Side-chain changes in a nanobody against an archaeal DUF167 protein

The target was a DUF167 domain-containing protein from a Thermoprotei archaeon: MRPESEKVLEKSLEETPRGTRVRIVVRCEKPVEKLVVEGGELVYLTPEPAIHGRANAALKKFLLKIGFPEHQVSIVHGTRSRVKVVEIKNAGKEQVLEKLLKSLKEISHNI

The starting nanobody, numbered sequentially along its chain, was: EVQLVESGGGLVQAGGSLRLSCVASGITISNRPMAWYRQPPGNERDWVATITSSRTYYADSVKGRFTVSRDNAKNTLYLQMNSLEPEDTATYYCWDSYNSIWGQGTLVTVSS

Computed backbone of the complex, before any changes:
């Protein structure tokens, strides 16, 4: 039986001809930057304010930190919404799942 | 280009107080989320406090004793630490998550 976090990740991912899309709920003005699974959703927590430009930029930089090159990452839906869809080009579902799962298991901090 | 420099650490007896400073250069810290972390000897870095554009947050272990603040004119983040306990002994770091920048740290030693 797969861990609940892995099941939520699999449901949050959709492989497409161009790469993989990830559904992420963003919560702003939080004390730490972290990726978690809450309420059956993949959730990105950020200290940044609930201004789409700031939270969107933080999300993209976070994805770079966990291994997704900046030029491959774009927010394709929900730029003005808490619920966002991120497209990671030229990356298969398995590759994306592995990196996200690793991030979920680690204490989110930057060196 | 971006640098964070902590200072104000030292040796203090339990029950005492210290104020830590973190001077930023290369960025303006007003309305930018900033945090304090600490690393006890031989342990991982632990989150201590965060100041966002509108709120402050504290770890349960320091709530009511520590206060995070900033002085925008001096581009400086502060951590006021009161009622210090030996368990507060650690190297304290300020943190800018957006630029992924740590300071070099300042050592606080609390003796009983």
């Amino acid at each position: 039986m797969r861990p609940e976090s892995e099941k939520v990740l699999e449901k949050s991912l959709e492989e497409t001809p161009r790469g993989t899309r990830v559904r992420i709920v963003v919560r702003c003005e939080k004390p730490v930057e972290k990726l978690v699974v809450e309420g059956g959703e993949l959730v990105y927590l950020t200290p940044e304010p609930a201004i789409h430009g700031r939270a969107n930029a933080a999300l993209k930089k976070f994805l770079l930190k966990i291994g997704f090159p900046e030029h491959q990452v774009s927010i394709v839906h929900g730029t003005r919404s808490r619920v966002k869809v991120v497209e990671i080009k030229n990356a298969g579902k398995e590759q994306v799942l592995e990196k996200l799962l690793k991030s979920l298991k680690e204490i989110s901090h930057n060196i | 280009e971006v640098q964070l420099v902590e200072s104000g650490g030292g040796l203090v007896q339990a029950g005492g107080s210290l104020r830590l400073s973190c001077v930023a250069s290369g960025i303006t810290i007003s309305n930018r989320p900033m945090a304090w972390y600490r690393q006890p000897p031989g342990n991982e870095r632990d989150w201590v406090a965060t100041i966002t554009s509108s709120r402050t947050y504290y770890a349960d272990s320091v709530k009511g004793r520590f206060t995070v603040s900033r002085d925008n004119a001096k581009n400086t983040l502060y951590l006021q630490m009161n009622s210090l306990e030996p368990e507060d002994t650690a190297t304290y770091y300020c943190w800018d998550s957006y630029n992924s920048i740590w300071g070099q740290g300042t050592l606080v030693t609390v003796s009983s």

All structures and outcomes here were computed rather than measured, so read every effect on binding as a prediction.

The first candidate carried P33R and Y57F, and its predicted affinity fell sharply. In the parent sequence, binder P33 in CDR1 had rested against target P47 and E48. Binder Y57 in CDR2 had touched target E29 and P31 and hydrogen-bonded to the E29 backbone. The mutant could not be placed reliably, leaving its contacts unknown, and the parent was kept.

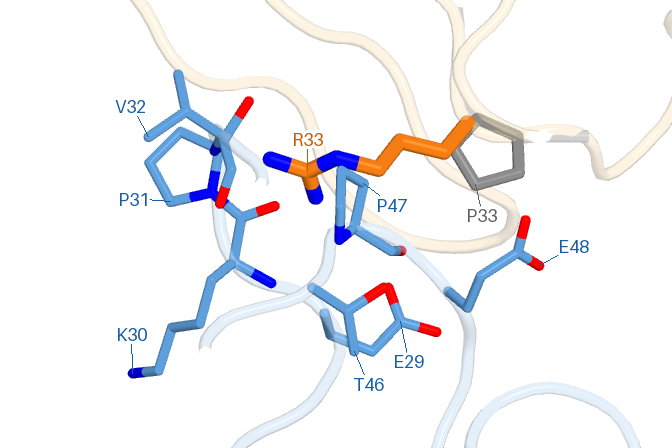
P33R is overlaid on the parent pose near target P47 and E48, with the old side chain gray, the new one orange and target residues blue. Here and below, any dashes link polar atoms that lie close in one sampled model; a bond that most other predictions lack is treated as absent in the text.

Calculations indicated that Y57W with Y98W strongly disfavored complex formation. Binder Y98 in CDR3 had lain against target helix residues A57 and K61, while binder Y57 had met the target loop around P31. Both mutations enlarged an aromatic ring, but no dependable model emerged to explain the loss, and the pair was dropped.

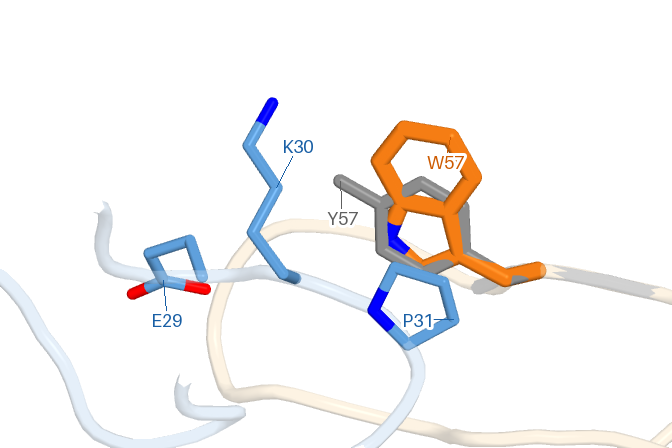
Y57W is overlaid on the parent pose beside target E29, K30 and P31.

Following S53V and Y57W, predicted affinity decreased relative to the parent sequence. Binder W57 lay along target E29, K30 and P31 but lacked the tyrosine's hydrogen bond. In the same CDR2 loop, V53 gave up the serine's bond to target E29 without finding a steady partner, and binder T52 also let go of E29. These lost polar contacts may have gone uncompensated. The parent stood.

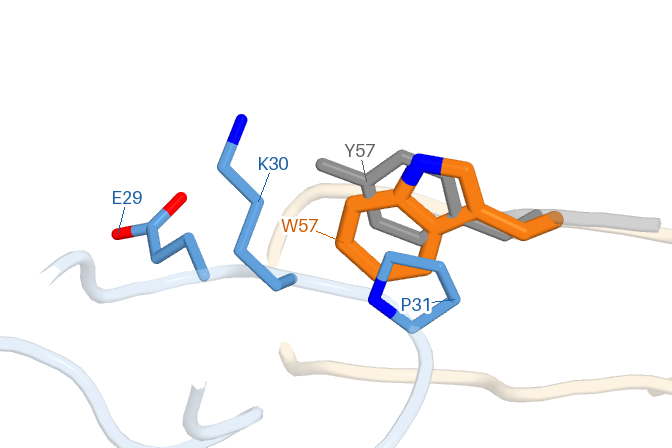
Y57W is shown with target E29, K30 and P31.

When the binder carried S53V and Y98W, its predicted affinity rose. This time binder V53 traded the bond to target E29 for contact with target P49, and the backbone of binder S54 gained a bond to E29. Binder W98 kept the tyrosine's contacts and also reached target E48 and A58. Broader nonpolar packing plausibly helped, although each mutation had fared poorly alongside Y57W and neither could be credited alone. This candidate became the parent sequence.

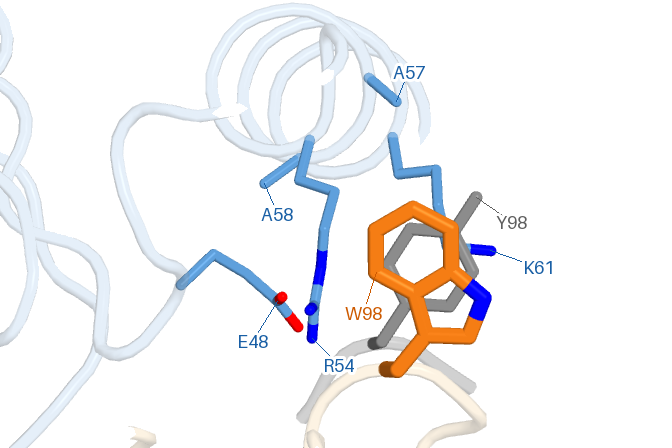
Y98W is shown with target E48, A57, A58 and K61.

Modelling indicated that T52I with S54K strongly disfavored binding. Both original CDR2 side chains had hydrogen-bonded to target E29, and binder T52 had also touched target P47. Lysine might seem a natural partner for glutamate, but no credible complex was found to support that pairing. Neither mutation was kept.

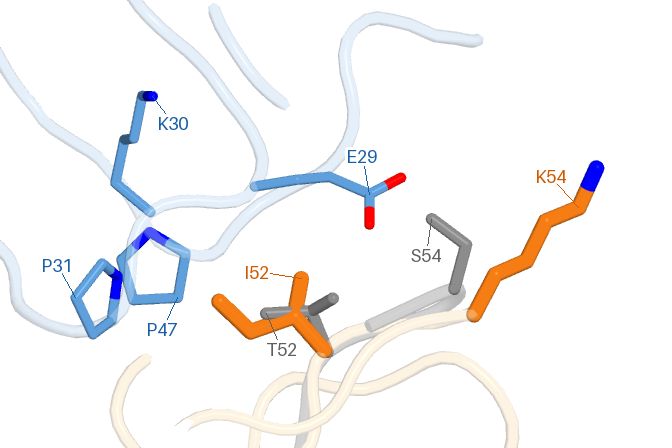
T52I and S54K are overlaid on the parent pose near target E29 and P47.

After R32H, T52S and Y57W, predicted affinity increased. Binder W57 lost the tyrosine's hydrogen bond but spanned target E29, K30, P31 and P47. The smaller binder S52 stayed against target P47, while both it and binder S54 lost their bonds to target E29. Binder R32 had only grazed target R54, and H32 had no consistent partner in this model. Binder T50, V53 and S54 gained contacts with target P47, R54 and P49, respectively.

Packing appeared to have replaced hydrogen bonding across much of CDR2. Perhaps serine at binder position 52 made room for a tryptophan that had fared poorly with threonine there, though this was not tested separately. All three mutations entered the parent sequence.

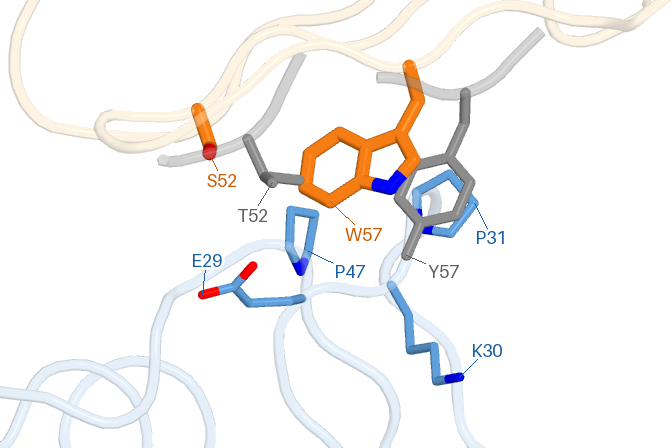
Y57W and T52S are shown with target E29, K30, P31 and P47.

With P33N and S97Y, the binder's expected affinity fell. Binder N33 still touched target P47 and hydrogen-bonded to target E48 instead of packing against it. Binder Y97 in CDR3 kept the backbone bond to target K65 and added contacts with target V32 and E33. Although binder S54 lost target P49, the contacts did not clearly explain the decline, and losing proline's rigidity may have mattered. The parent was retained.

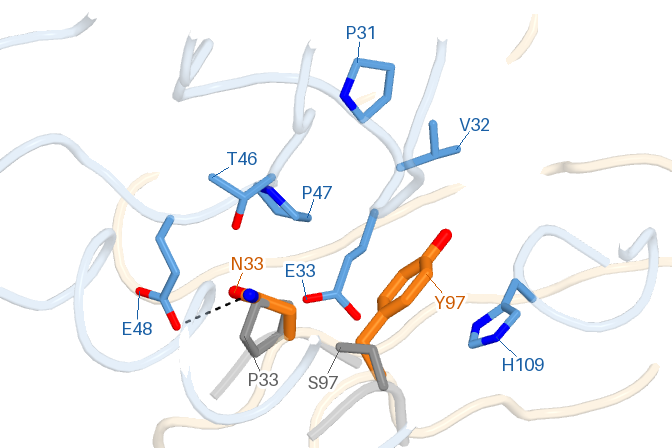
S97Y and P33N are shown with target V32, E33, P47 and E48.

The calculations suggested that T50D with S54N greatly disfavored association. Binder T50 in CDR2 had bonded to the backbone of target P31 and nestled against P31 and P47, while binder S54 had touched target P49. Burying a carboxylate beside two prolines could be costly, but without a trustworthy pose this remained a guess. Both mutations were discarded.

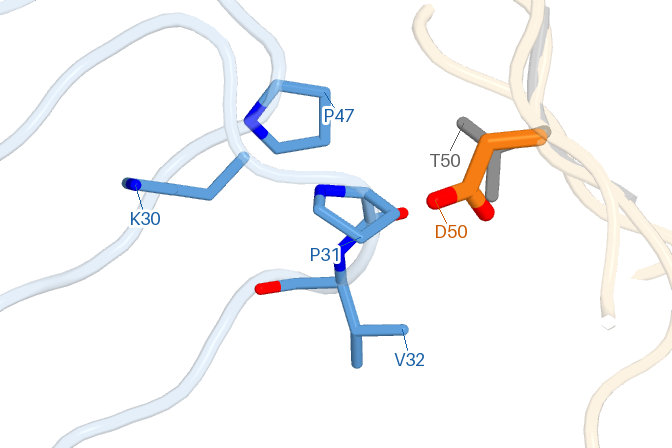
T50D is overlaid on the parent pose near target P31 and P47.

Following P33R and W57Y, computed affinity dropped steeply relative to the parent sequence. Binder P33 had met target P47 and E48, and binder W57 had bridged the target's P31 and P47 loops. As with the earlier P33R candidate, no convincing complex emerged. That repetition suggested a long, charged side chain suited the proline's site poorly, though the smaller ring at 57 could have contributed. The parent was unchanged.

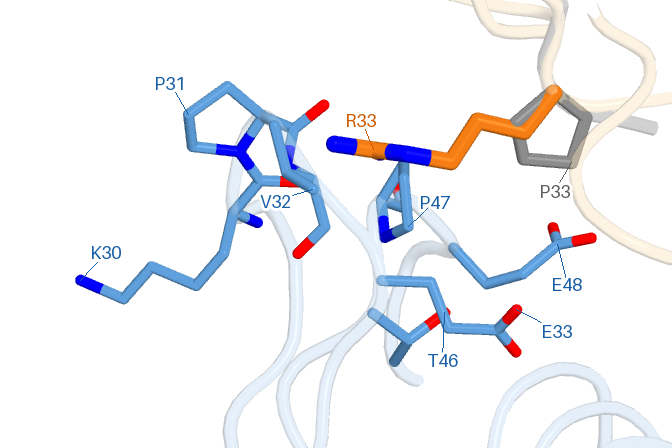
P33R is overlaid on the parent pose near target E33, P47 and E48.

Once the binder carried N31Q and S97T, its predicted affinity rose. Binder Q31 in CDR1 kept a backbone bond to target R54 but lost the asparagine's side-chain bond. Binder T97 preserved the backbone bond to target K65 and, with an extra methyl group, reached target E33. That added packing may have helped, but the two effects were not separated. Both were carried forward into the parent sequence.

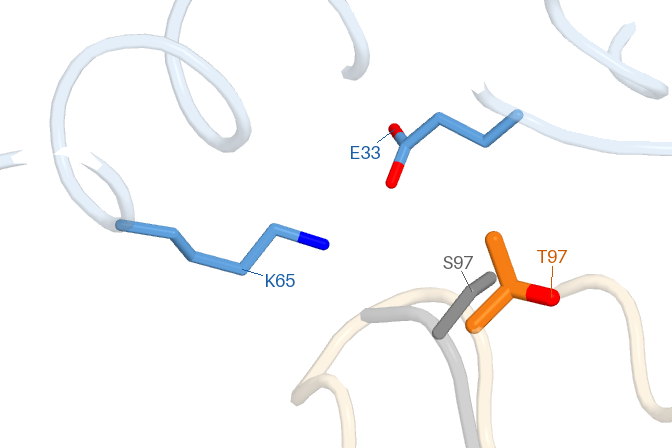
S97T is shown with target E33 and K65.

S52Y with S100L was calculated to disfavor the complex heavily. Binder S52 had sat against target P47, where tyrosine may have been too bulky. Binder S100 in CDR3 had hydrogen-bonded to target K65, which a leucine side chain cannot do. The binding geometry was too uncertain to check either idea, and the pair was set aside.

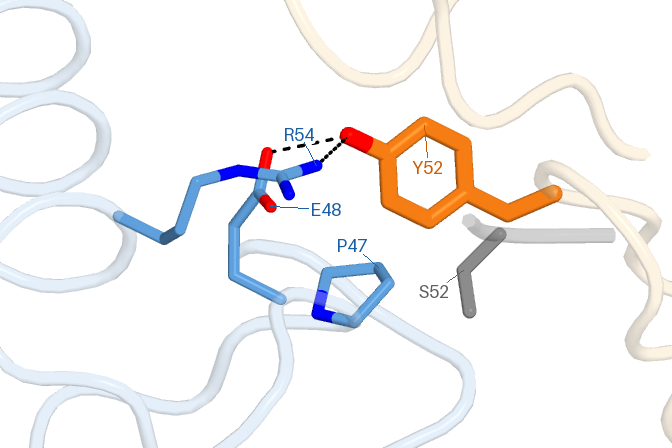
S52Y is shown with target P47, E48 and R54.

After T97Y and W98D, modelled affinity decreased greatly. Binder Y97 touched target V32, E33 and P47, and binder D98 formed a salt bridge with target K61. However, the tryptophan's packing against target A57 and K61 disappeared, as did both positions' backbone bonds to target K65 and the contact of binder S54 with target P49. An exposed charge pair, which competes with water, probably could not repay those losses. The parent stayed.

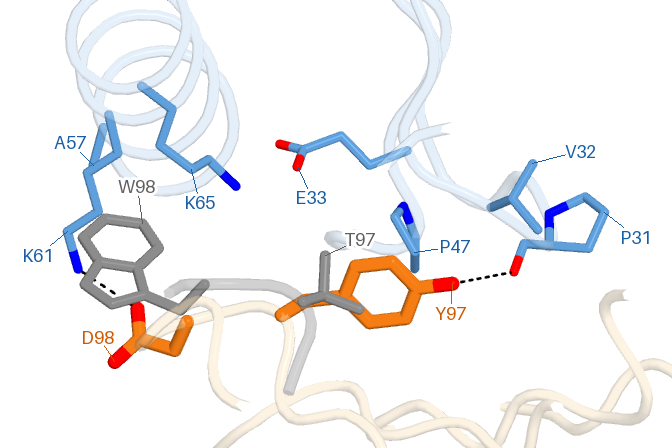
T97Y and W98D are shown with target V32, E33, A57, K61 and K65.

Given S54R, W57V and T97H, the binder's predicted affinity fell steeply. The replaced residues had touched target P49, the P31 and P47 loops, and E33, respectively. Valine was probably too short to cover what tryptophan had, but the candidate had no reliable placement and the cause remained open. None of the mutations was kept.

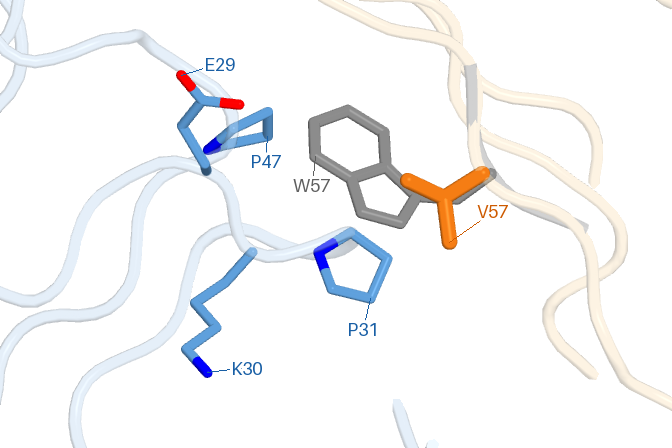
W57V is overlaid on the parent pose near target E29, K30, P31 and P47.

Calculations indicated that V53S, W57Y and W98N together strongly disfavored binding. Binder V53 had contacted target P49 and R54, while the two tryptophans had covered the target's loops and helix. Each replacement was smaller and more polar, so lost nonpolar surface was a plausible cause, although no well-defined complex confirmed it. The parent was retained.

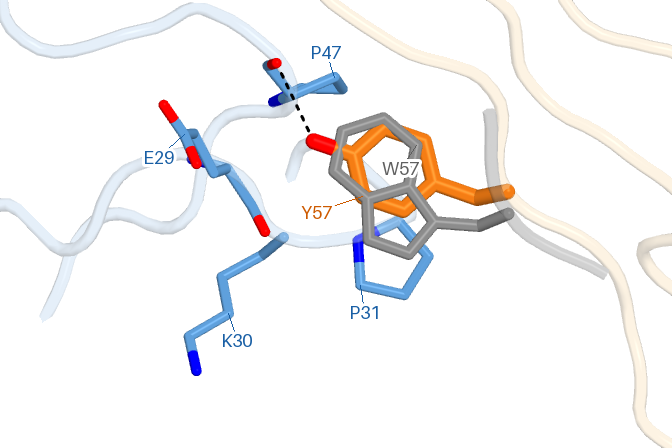
W57Y is shown with target E29, K30, P31 and P47.

Following T50P, S54G and T97I, predicted affinity was far below that of the parent sequence. Proline lacks the hydroxyl with which binder T50 had bonded to the backbone of target P31, and glycine has no side chain to offer target P49. Isoleucine added bulk where binder T97 had met target E33. Any of these might have mattered, but the models gave no dependable arrangement to distinguish them, and the parent stood.

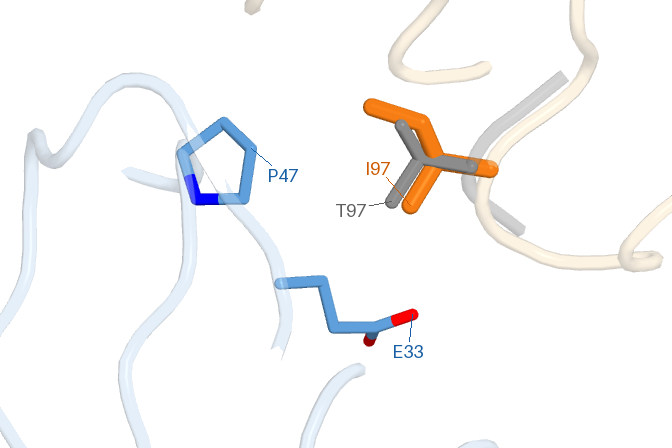
T97I is shown with target E33 and P47.

When the binder carried T50S, W98Q and S100G, its expected affinity fell sharply. Binder S50 kept its hold on target P31 but lost P47. Binder Q98 touched only target K61, giving up A57 and the backbone bond to K65. Binder G100 merely brushed target K65, where serine had made a hydrogen bond, and binder S54 lost target P49. The interface seemed to have thinned in several places at once, and the candidate was dropped.

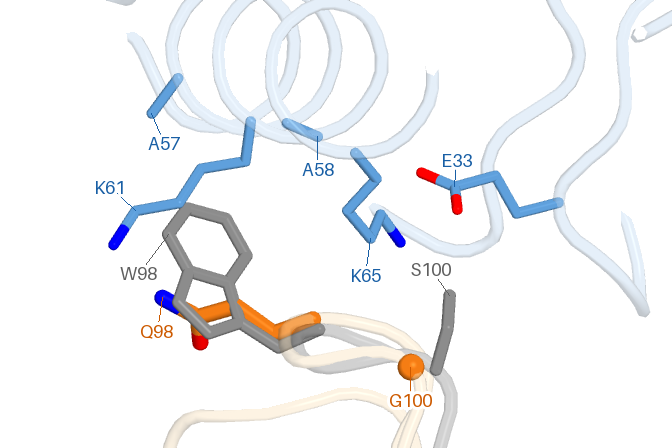
W98Q and S100G are shown with target A57, K61 and K65.

The best design overall carried N31Q, R32H, T52S, S53V, Y57W, S97T and Y98W. It was predicted to bind far better than the starting nanobody, with a confidently modelled interface. Its sequence was: EVQLVESGGGLVQAGGSLRLSCVASGITISQHPMAWYRQPPGNERDWVATISVSRTWYADSVKGRFTVSRDNAKNTLYLQMNSLEPEDTATYYCWDTWNSIWGQGTLVTVSS

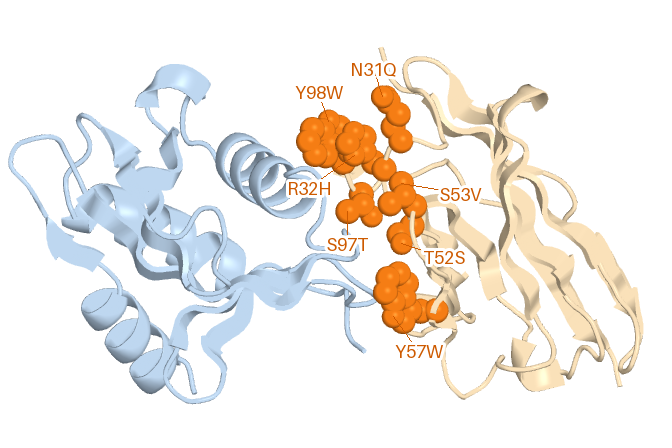
The whole final complex is shown with the target pale blue, the binder pale orange and the side chains that differ from the start as orange spheres.

Against this target, the predictions favored broad packing from two binder tryptophans, W57 across the target's P31 and P47 loops and W98 against helix residues A57 and K61. They favored compact side chains around the target's prolines: binder P33, T50 and S52 against P47, and binder V53 and S54 against P49. Hydrogen bonds linked binder T50 to target P31, binder Q31 and H32 to target R54 and E48, respectively, and binder S100 and the backbones of T97 and W98 to target K65. Binder Y37, W47, W95 and W102, never varied, added aromatic contacts around target P31, V32 and the C-terminal tail.

The predictions disfavored candidates that replaced binder P33, put charged or bulky residues at binder positions 50, 52 or 54, enlarged position 97 beyond threonine, removed the hydroxyl at 100 or shrank either of the introduced tryptophans. Because mutations always came in groups, these preferences applied to combinations, and the one most favored set two large aromatic rings among small, uncharged neighbors.